# Shaping a minibinder against the antitoxin HipB

The target is the antitoxin HipB from Eubacteriales, or possibly one domain of it.

Target sequence: MFSKKERVTINNKIKYYRNKKQLTQKELADRIGISERRLIEIEKNGQDPKLSNAFKIAYSLNVTVEELFRPPRKNSSETGQ

Starting design: DEEDDDDVEEDDLNEDARAFARMILRLSEDQETIKEYKKGIKAMRRAIRSLKRYLKLTDSKSEKKKARNMIKGFKYAIKIFKKKIKALQ

A model of the two together, with the target as the first chain:
Amino acid sequence: MFSKKERVTINNKIKYYRNKKQLTQKELADRIGISERRLIEIEKNGQDPKLSNAFKIAYSLNVTVEELFRPPRKNSSETGQ
Amino acid sequence: DEEDDDDVEEDDLNEDARAFARMILRLSEDQETIKEYKKGIKAMRRAIRSLKRYLKLTDSKSEKKKARNMIKGFKYAIKIFKKKIKALQ
């Protein structure tokens, strides 16, 4: 478990891009065909969604999967931004 | 990339790829202009590129199958968008 880990904490920007599109969680969930509960869990917990849901969300928000699920900046030692 | 690679008919899609393609097309049903369709094609090509990279990185047979079905679904949706652009020109 921890061994595959080098743990990058996975953060997502679904809420950010969803709000830019002025979509509620229910509206986005309905569009991509998952329950509102499932979308709330994905946004809130930062857990990895199933592959199809990740791409459906990214497409519906007009961003790439990489933009939605960019890992935190642990690799570069410093938050240079 | 290649137009010939993207000649996918809906009947040639397996059930999973067809369901994914229908969802992508449903997400786009409010699009009506050539500019919107071109933007969607660009987004879908980027998604296909990401999925091809994922295929090289994952060890999971099940995830590879899902990624391949999603690529087919995006290619079909691109074909539909190209038809819609042509109809509007």
């Amino acid at each position: 478990m921890f061994s595959k880990k080098e743990r990058v904490t996975i953060n997502n920007k679904i809420k950010y891009y969803r709000n830019k599109k002025q979509l509620t969680q229910k509206e986005l969930a309905d569009r991509i065909g998952i329950s509102e509960r499932r979308l709330i869990e994905i946004e809130k917990n930062g857990q990895d969604p199933k592959l199809s849901n990740a791409f459906k969300i990214a497409y519906s928000l007009n961003v790439t999967v990489e933009e939605l699920f960019r890992p935190p900046r642990k690799n570069s030692s410093e938050t240079g931004q | 990339d290649e137009e010939d690679d993207d000649d996918v008919e809906e009947d040639d899609l397996n059930e999973d790829a067809r369901a994914f393609a229908r969802m992508i097309l449903r997400l786009s049903e409010d699009q009506e202009t050539i500019k919107e369709y071109k933007k969607g094609i660009k987004a879908m090509r980027r998604a296909i590129r990401s999925l091809k990279r994922y295929l090289k990185l994952t060890d999971s047979k099940s995830e590879k199958k899902k990624a391949r079905n999603m690529i087919k679904g995006f290619k079909y949706a691109i074909k539909i968008f190209k038809k819609k652009i042509k109809a509007l020109q």

The starting design is an 89-residue minibinder that sets three helices against the target. Helix 1 lies along the target's Arg31, Ser52, Lys56 and Tyr59. Helix 2 runs from the target's Asn62 and Thr64 past Tyr59, Phe55 and Glu66 to Leu51, while helix 3 meets the target's Leu51, Ser52 and Phe55.

All structures and effects described here come from computation, and none from experiment. Each variant carries one substitution in the binder and is compared with the working design, the best one so far.

## The binder's loop and the target's central helix

Q: The binder's Gln31 sits in a loop and has no steady contact with the target. What does Q31D do?

A: It is expected to hurt, and the variant cannot be placed on the target with confidence. The contacts offer no explanation, and the starting design stays.

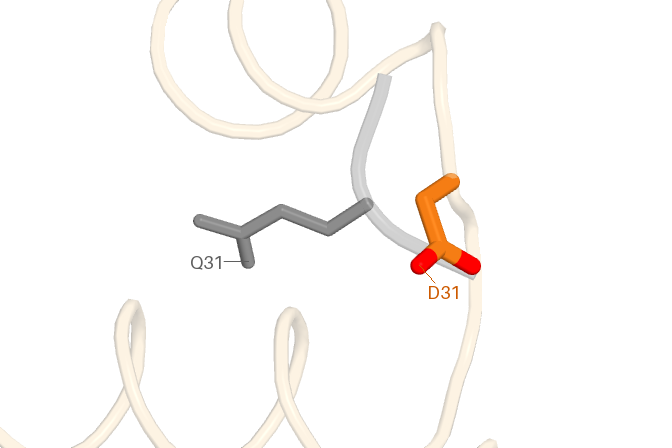
Q31D is laid onto the earlier pose with no target residue near enough to draw; close-ups show the old side chain in gray, the new one in orange and target residues in blue. Here and below, any dashes link polar atoms that lie close in one sampled model; the description keeps to bonds found in a majority of the models.

Q: The binder's Leu51, in helix 2, rests against the target's own Leu51 and Phe55. How does L51Q fare?

A: It is expected to hurt badly, and no reliable pose emerges. Glutamine's amide needs hydrogen-bond partners, which these two hydrocarbon side chains probably cannot supply.

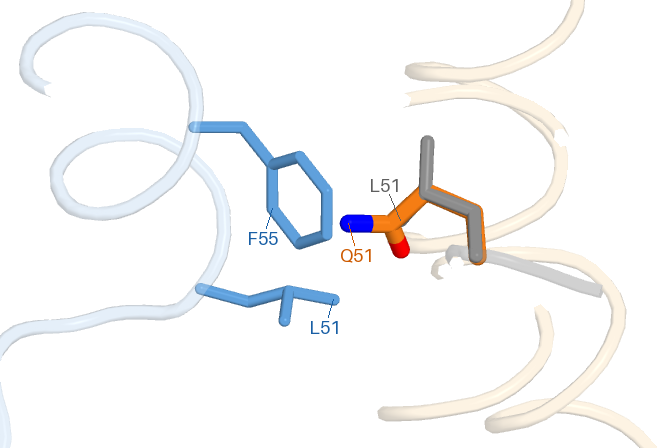
L51Q is laid onto the earlier pose beside the target's Leu51 and Phe55.

Q: The binder's Phe20, in helix 1, lies against the target's Ser52 and Lys56. What follows from F20Y, which adds a hydroxyl?

A: This is expected to hurt a great deal, and the binding mode becomes uncertain. The site may have neither room nor a partner for a polar group on the ring.

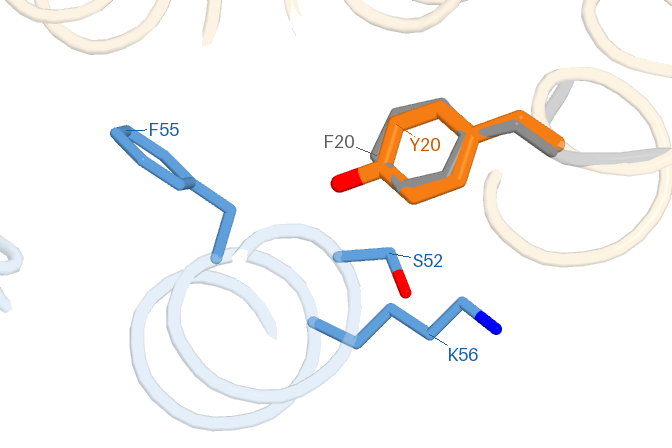
F20Y is laid onto the earlier pose with the target's Ser52, Phe55 and Lys56.

Q: In helix 3, the binder's Phe74 leans on the target's Phe55. What happens with F74L?

A: The substitution is expected to hurt severely, with no dependable pose. Leucine is still hydrophobic, so the likely loss is the reach and flat face of the ring.

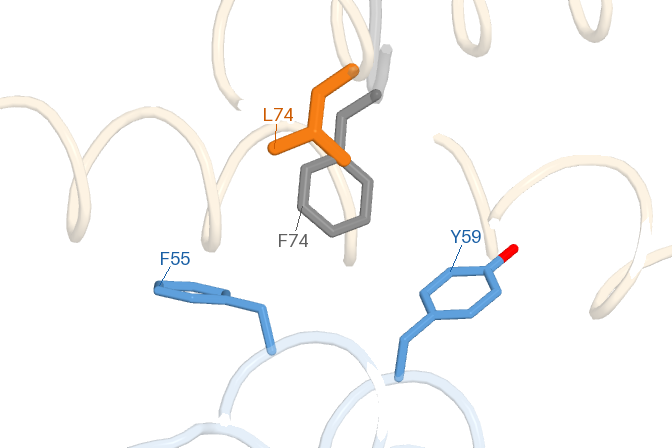
F74L is shown with the target's Phe55 and Tyr59.

Q: Back at the binder's Phe20, over the target's Ser52 and Lys56, what does F20H do?

A: It too is expected to hurt badly and leaves the pose in doubt. Tyrosine is larger than phenylalanine and histidine smaller, but both are more polar, which suggests that this spot prefers a nonpolar ring.

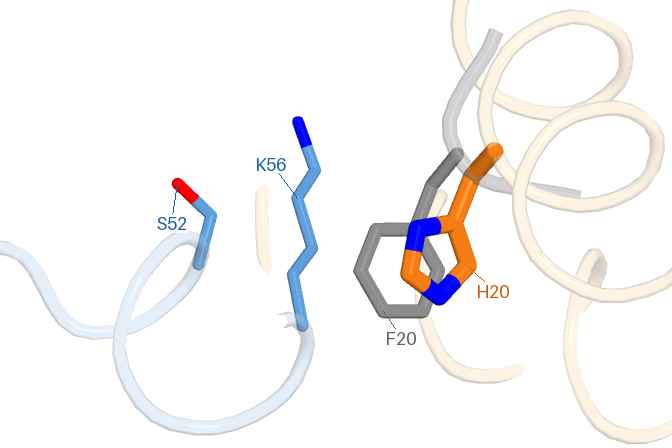
F20H is shown with the target's Ser52 and Lys56.

## From the target's Tyr59 to Glu66

Q: The binder's Phe81, in helix 3, only grazes the target's Tyr59. What comes of F81H?

A: It is expected to help, and this variant becomes the working design. His81 also only grazes that tyrosine, so the contacts do not account for the gain. A polar ring may simply suit the edge of the interface.

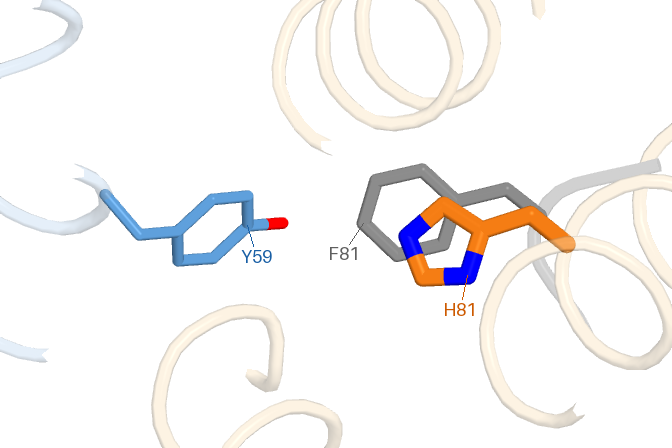
F81H is shown with the target's Tyr59.

Q: The binder's Ala43, in helix 2, touches the target's Tyr59. What is the effect of A43L?

A: The substitution is expected to help and is carried forward alongside His81. Leu43 keeps the contact and extends to the target's Asn62 and Val63, probably filling space that alanine leaves open. Elsewhere, the binder's Leu27 now meets the target's Ser60, and the binder's Lys39 settles against the target's Asn62.

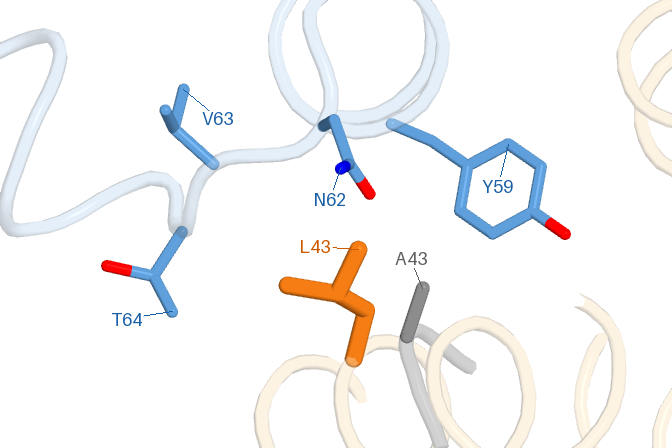
A43L is shown with the target's Tyr59, Asn62, Val63 and Thr64.

Q: The binder's Arg53, in helix 2, forms a salt bridge with the target's Glu66. How does R53W compare?

A: It is expected to hurt and is set aside. Trp53 finds no steady contact with the target, so the variant appears to give up a charge pair for nothing in return.

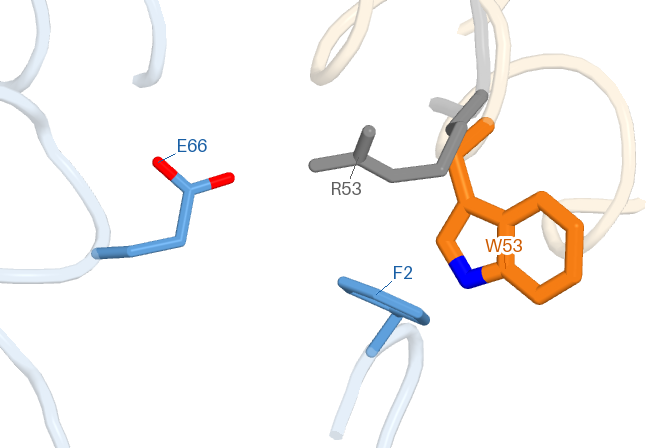
R53W is shown with the target's Phe2 and Glu66.

Q: The binder's Phe74 still rests on the target's Phe55. What does F74L do now that His81 and Leu43 are present?

A: Again it is expected to hurt, though by a smaller margin. Leu74 makes no lasting target contact, and the bridge from the binder's Arg53 to the target's Glu66 is lost too. Leucine seems too short to stand in for the ring.

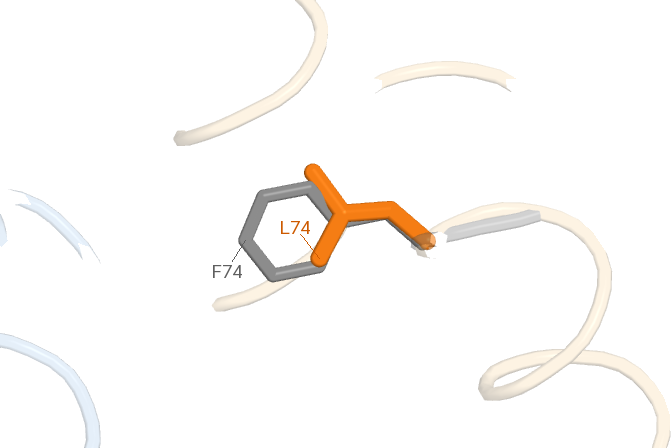
F74L is shown with the old binder laid onto the new pose and no target residue near enough to draw.

Q: The binder's Arg46, in helix 2, lies against the target's Thr64. What results from R46A?

A: This is expected to help, and Ala46 joins the working design. It hardly reaches the threonine, but the binder's Gln31 gains a hydrogen bond to the target's Tyr59. Removing a long, charged side chain may let the binder settle more closely, although the contacts do not establish this.

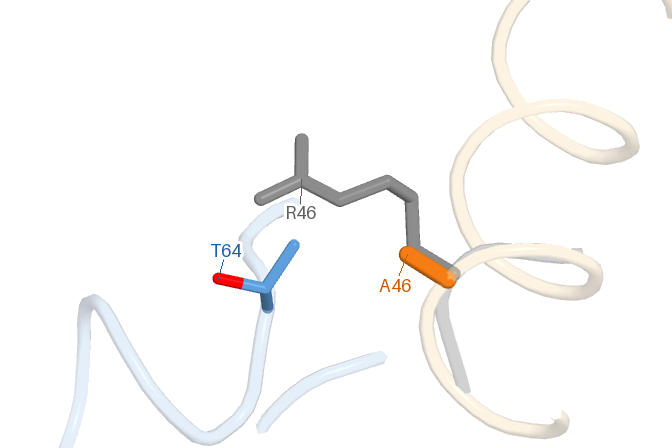
R46A is shown with the target's Thr64.

## Across the binder's three helices

Q: The binder's Leu27, in helix 1, nestles among the target's Arg31, Ile32, Lys56, Tyr59 and Ser60. What does L27E bring?

A: It is expected to hurt greatly, so leucine stays. Glu27 makes a salt bridge with the target's Arg31 and a hydrogen bond to Ser60, and still touches Tyr59, but loses Ile32 and Lys56. The binder's Gln31 also loses its hydrogen bond. The new polar contacts probably cannot repay the lost packing and the cost of partly burying a charge.

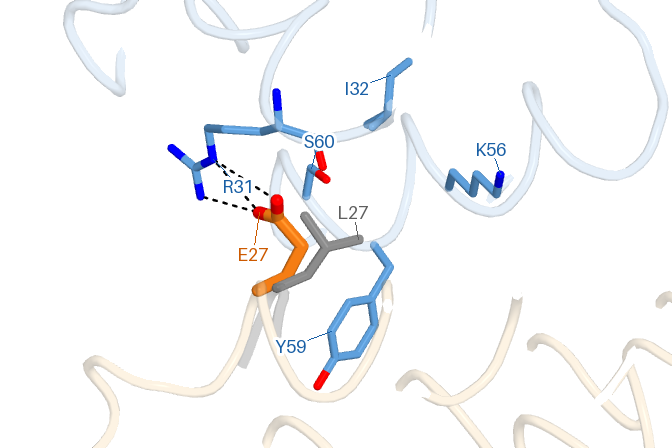
L27E is shown with the target's Arg31, Ile32, Lys56, Tyr59 and Ser60.

Q: The binder's Lys72, in helix 3, has no steady contact with the target. What about K72L?

A: It is expected to make little difference and is not kept. Leu72 likewise stays clear of the target, which probably explains why the change in chemistry hardly matters.

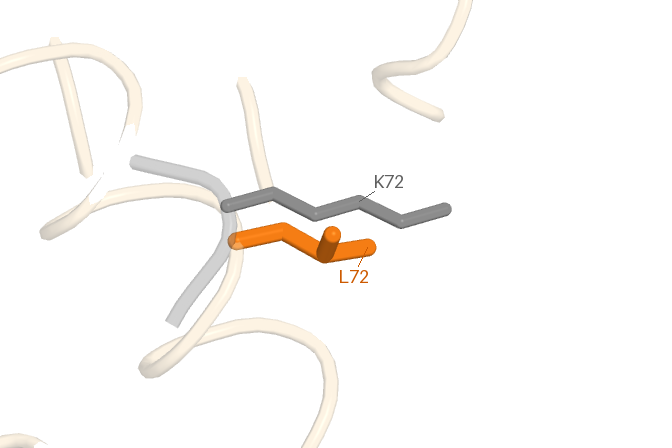
K72L is shown with no target residue near enough to draw.

Q: The binder's Leu51 still sits on the target's Leu51 and Phe55. How does L51D turn out?

A: It is expected to hurt badly, and the binder adopts a different pose, with Asp51 near the like-charged Glu66 of the target. Repulsion may contribute, but neutral glutamine also does poorly here, so lost hydrophobic packing is the likelier common cause.

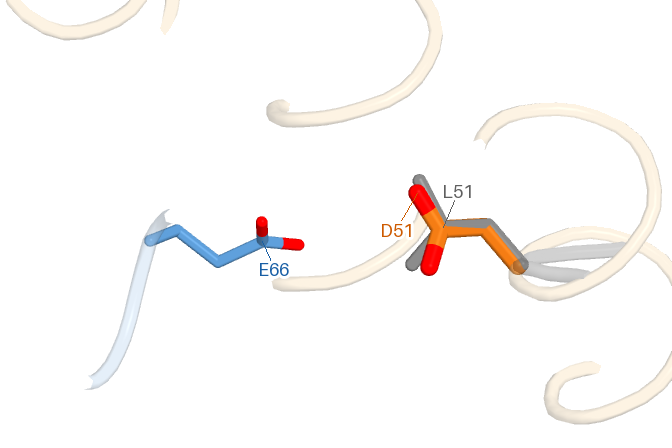
L51D is shown near the target's Glu66, with the old binder laid onto the new pose.

## The target's loop at Asn62

Q: The binder's Leu43 spans the target's Tyr59, Asn62 and Val63. What does L43N, of similar size, do?

A: The substitution is expected to hurt severely. Asn43 keeps touching the target's Tyr59 and hydrogen-bonds to Asn62, but loses Val63, and the bond from the binder's Gln31 to the tyrosine disappears. A polar amide seems a poor replacement for hydrocarbon in this nook.

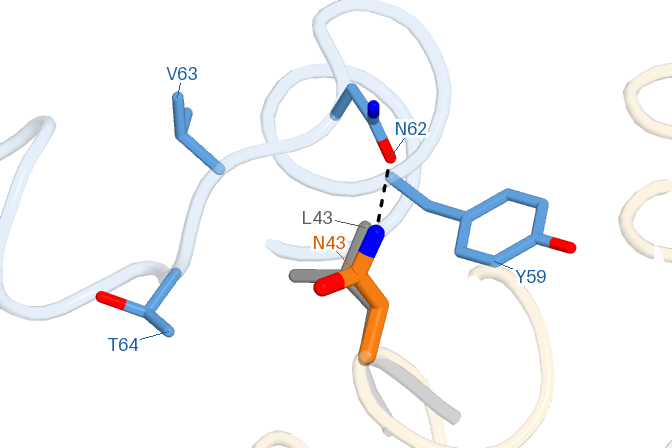
L43N is shown with the target's Tyr59, Asn62, Val63 and Thr64.

Q: With the binder's Leu43 covering those same three target residues, what about L43V?

A: It is expected to hurt, though less than asparagine, and Leu43 remains. Val43 touches the target's Tyr59 and Asn62 but falls short of Val63, and the binder's Gln31 again loses its bond. Taken with alanine and asparagine, this suggests that the position needs both length and nonpolar character.

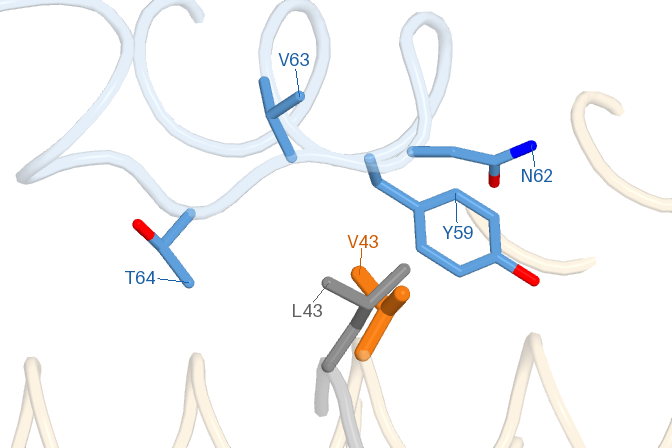
L43V is shown with the target's Tyr59, Asn62, Val63 and Thr64.

Q: The binder's Lys39, in helix 2, now only brushes the target's Asn62. What is the effect of K39Y?

A: Predicted binding is essentially unchanged, and lysine stays. Tyr39 lies against that asparagine and hydrogen-bonds to its backbone, but an exposed bond may gain little over bonding to water.

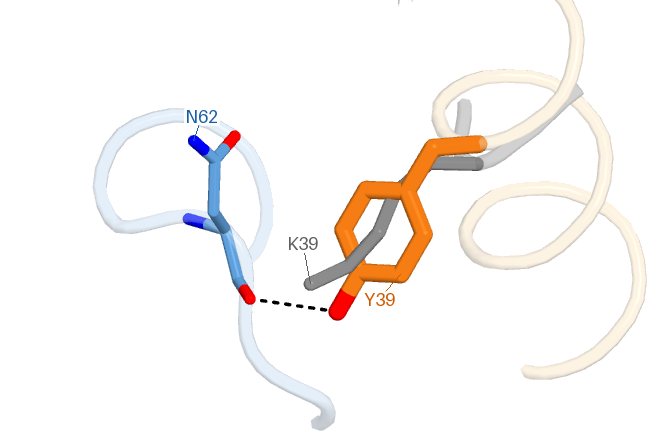
K39Y is shown with the target's Asn62.

## Helix 1 and the surface around the target's Phe55

Q: The binder's Asp16, in helix 1, makes no lasting contact with the target. What does D16E do?

A: It is expected to be neutral and is not adopted. Glu16 has the same charge and also stays off the target, so there is probably little to change.

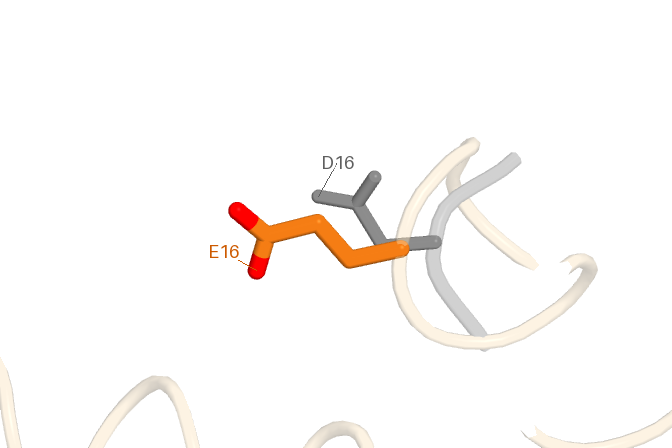
D16E is shown with no target residue near enough to draw.

Q: The binder's Met70, in helix 3, covers the target's Leu51, Ser52 and Phe55. How does M70T fare?

A: It is expected to hurt, so methionine is retained. Thr70 just skims the target's Ser52, and the binder's Leu27 loses touch with the target's Lys56. A short, polar side chain likely leaves a gap over the hydrophobic patch.

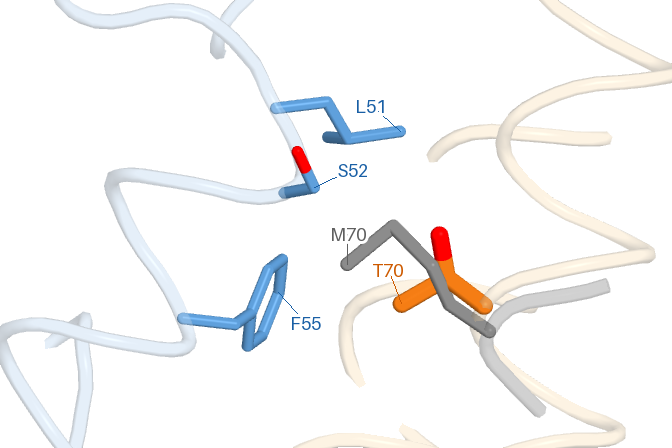
M70T is shown with the target's Leu51, Ser52 and Phe55.

Q: The binder's Ser50, in helix 2, touches the target's Phe55 and hydrogen-bonds to Glu66. What follows from S50F?

A: This is expected to hurt and is dropped. Phe50 still meets the target's Phe55 but cannot bond to Glu66. The binder's Ser28 trades its hydrogen bond to the target's Tyr59 for simple contact, while the binder's Leu43 picks up the target's Thr64. The bulky ring may nudge the interface, at a cost that the added packing does not cover.

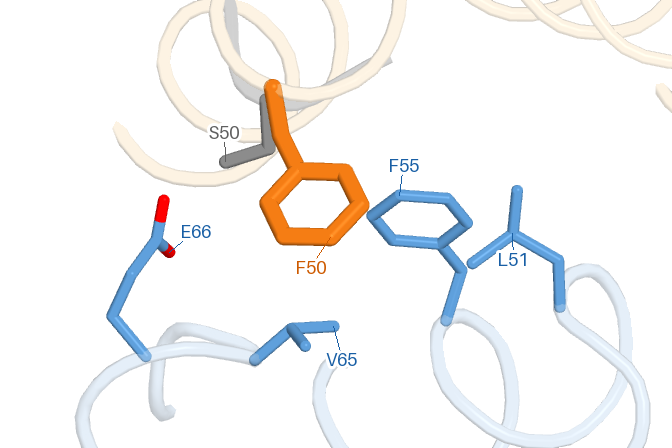
S50F is shown with the target's Leu51, Phe55, Val65 and Glu66.

## What the target wants from a binder

The best design overall carries F81H, A43L and R46A. It is predicted to bind far better than the starting design, and its modelled interface is confident.

Final design: DEEDDDDVEEDDLNEDARAFARMILRLSEDQETIKEYKKGIKLMRAAIRSLKRYLKLTDSKSEKKKARNMIKGFKYAIKIHKKKIKALQ

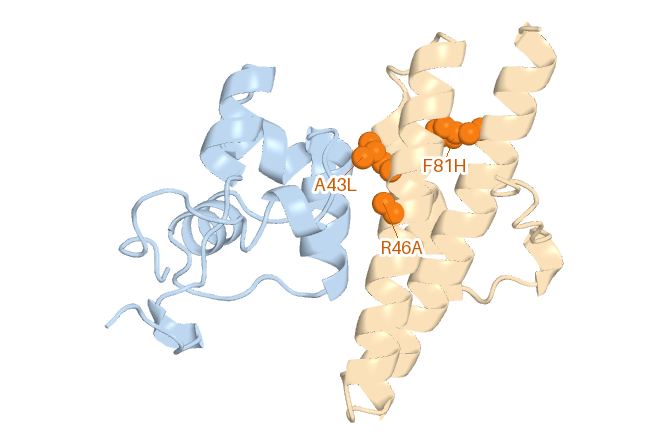
The final complex shows the target in pale blue, the binder in pale orange and the side chains that differ from the start as orange spheres.

The predictions favor nonpolar cover for the target's Leu51, Ser52, Phe55 and Lys56, supplied by the binder's Phe20, Leu51, Met70 and Phe74. They also favor leucines at binder positions 27 and 43, flanking the target's Tyr59 and reaching its Ile32 and Val63. Shorter or more polar replacements at these six positions are expected to hurt, even when they add a hydrogen bond or salt bridge.

Polar residues are favored around this core. In the final model, the binder's Ser28, Gln31 and His81 all hydrogen-bond to the target's Tyr59, while the binder's Ser50 and Arg53 engage the target's Glu66. The predictions favor keeping that last pair rather than bulky aromatics, avoiding aspartate at binder position 31, and using small alanine rather than arginine at 46. The substitutions tried at binder positions 16, 39 and 72 are expected to matter little.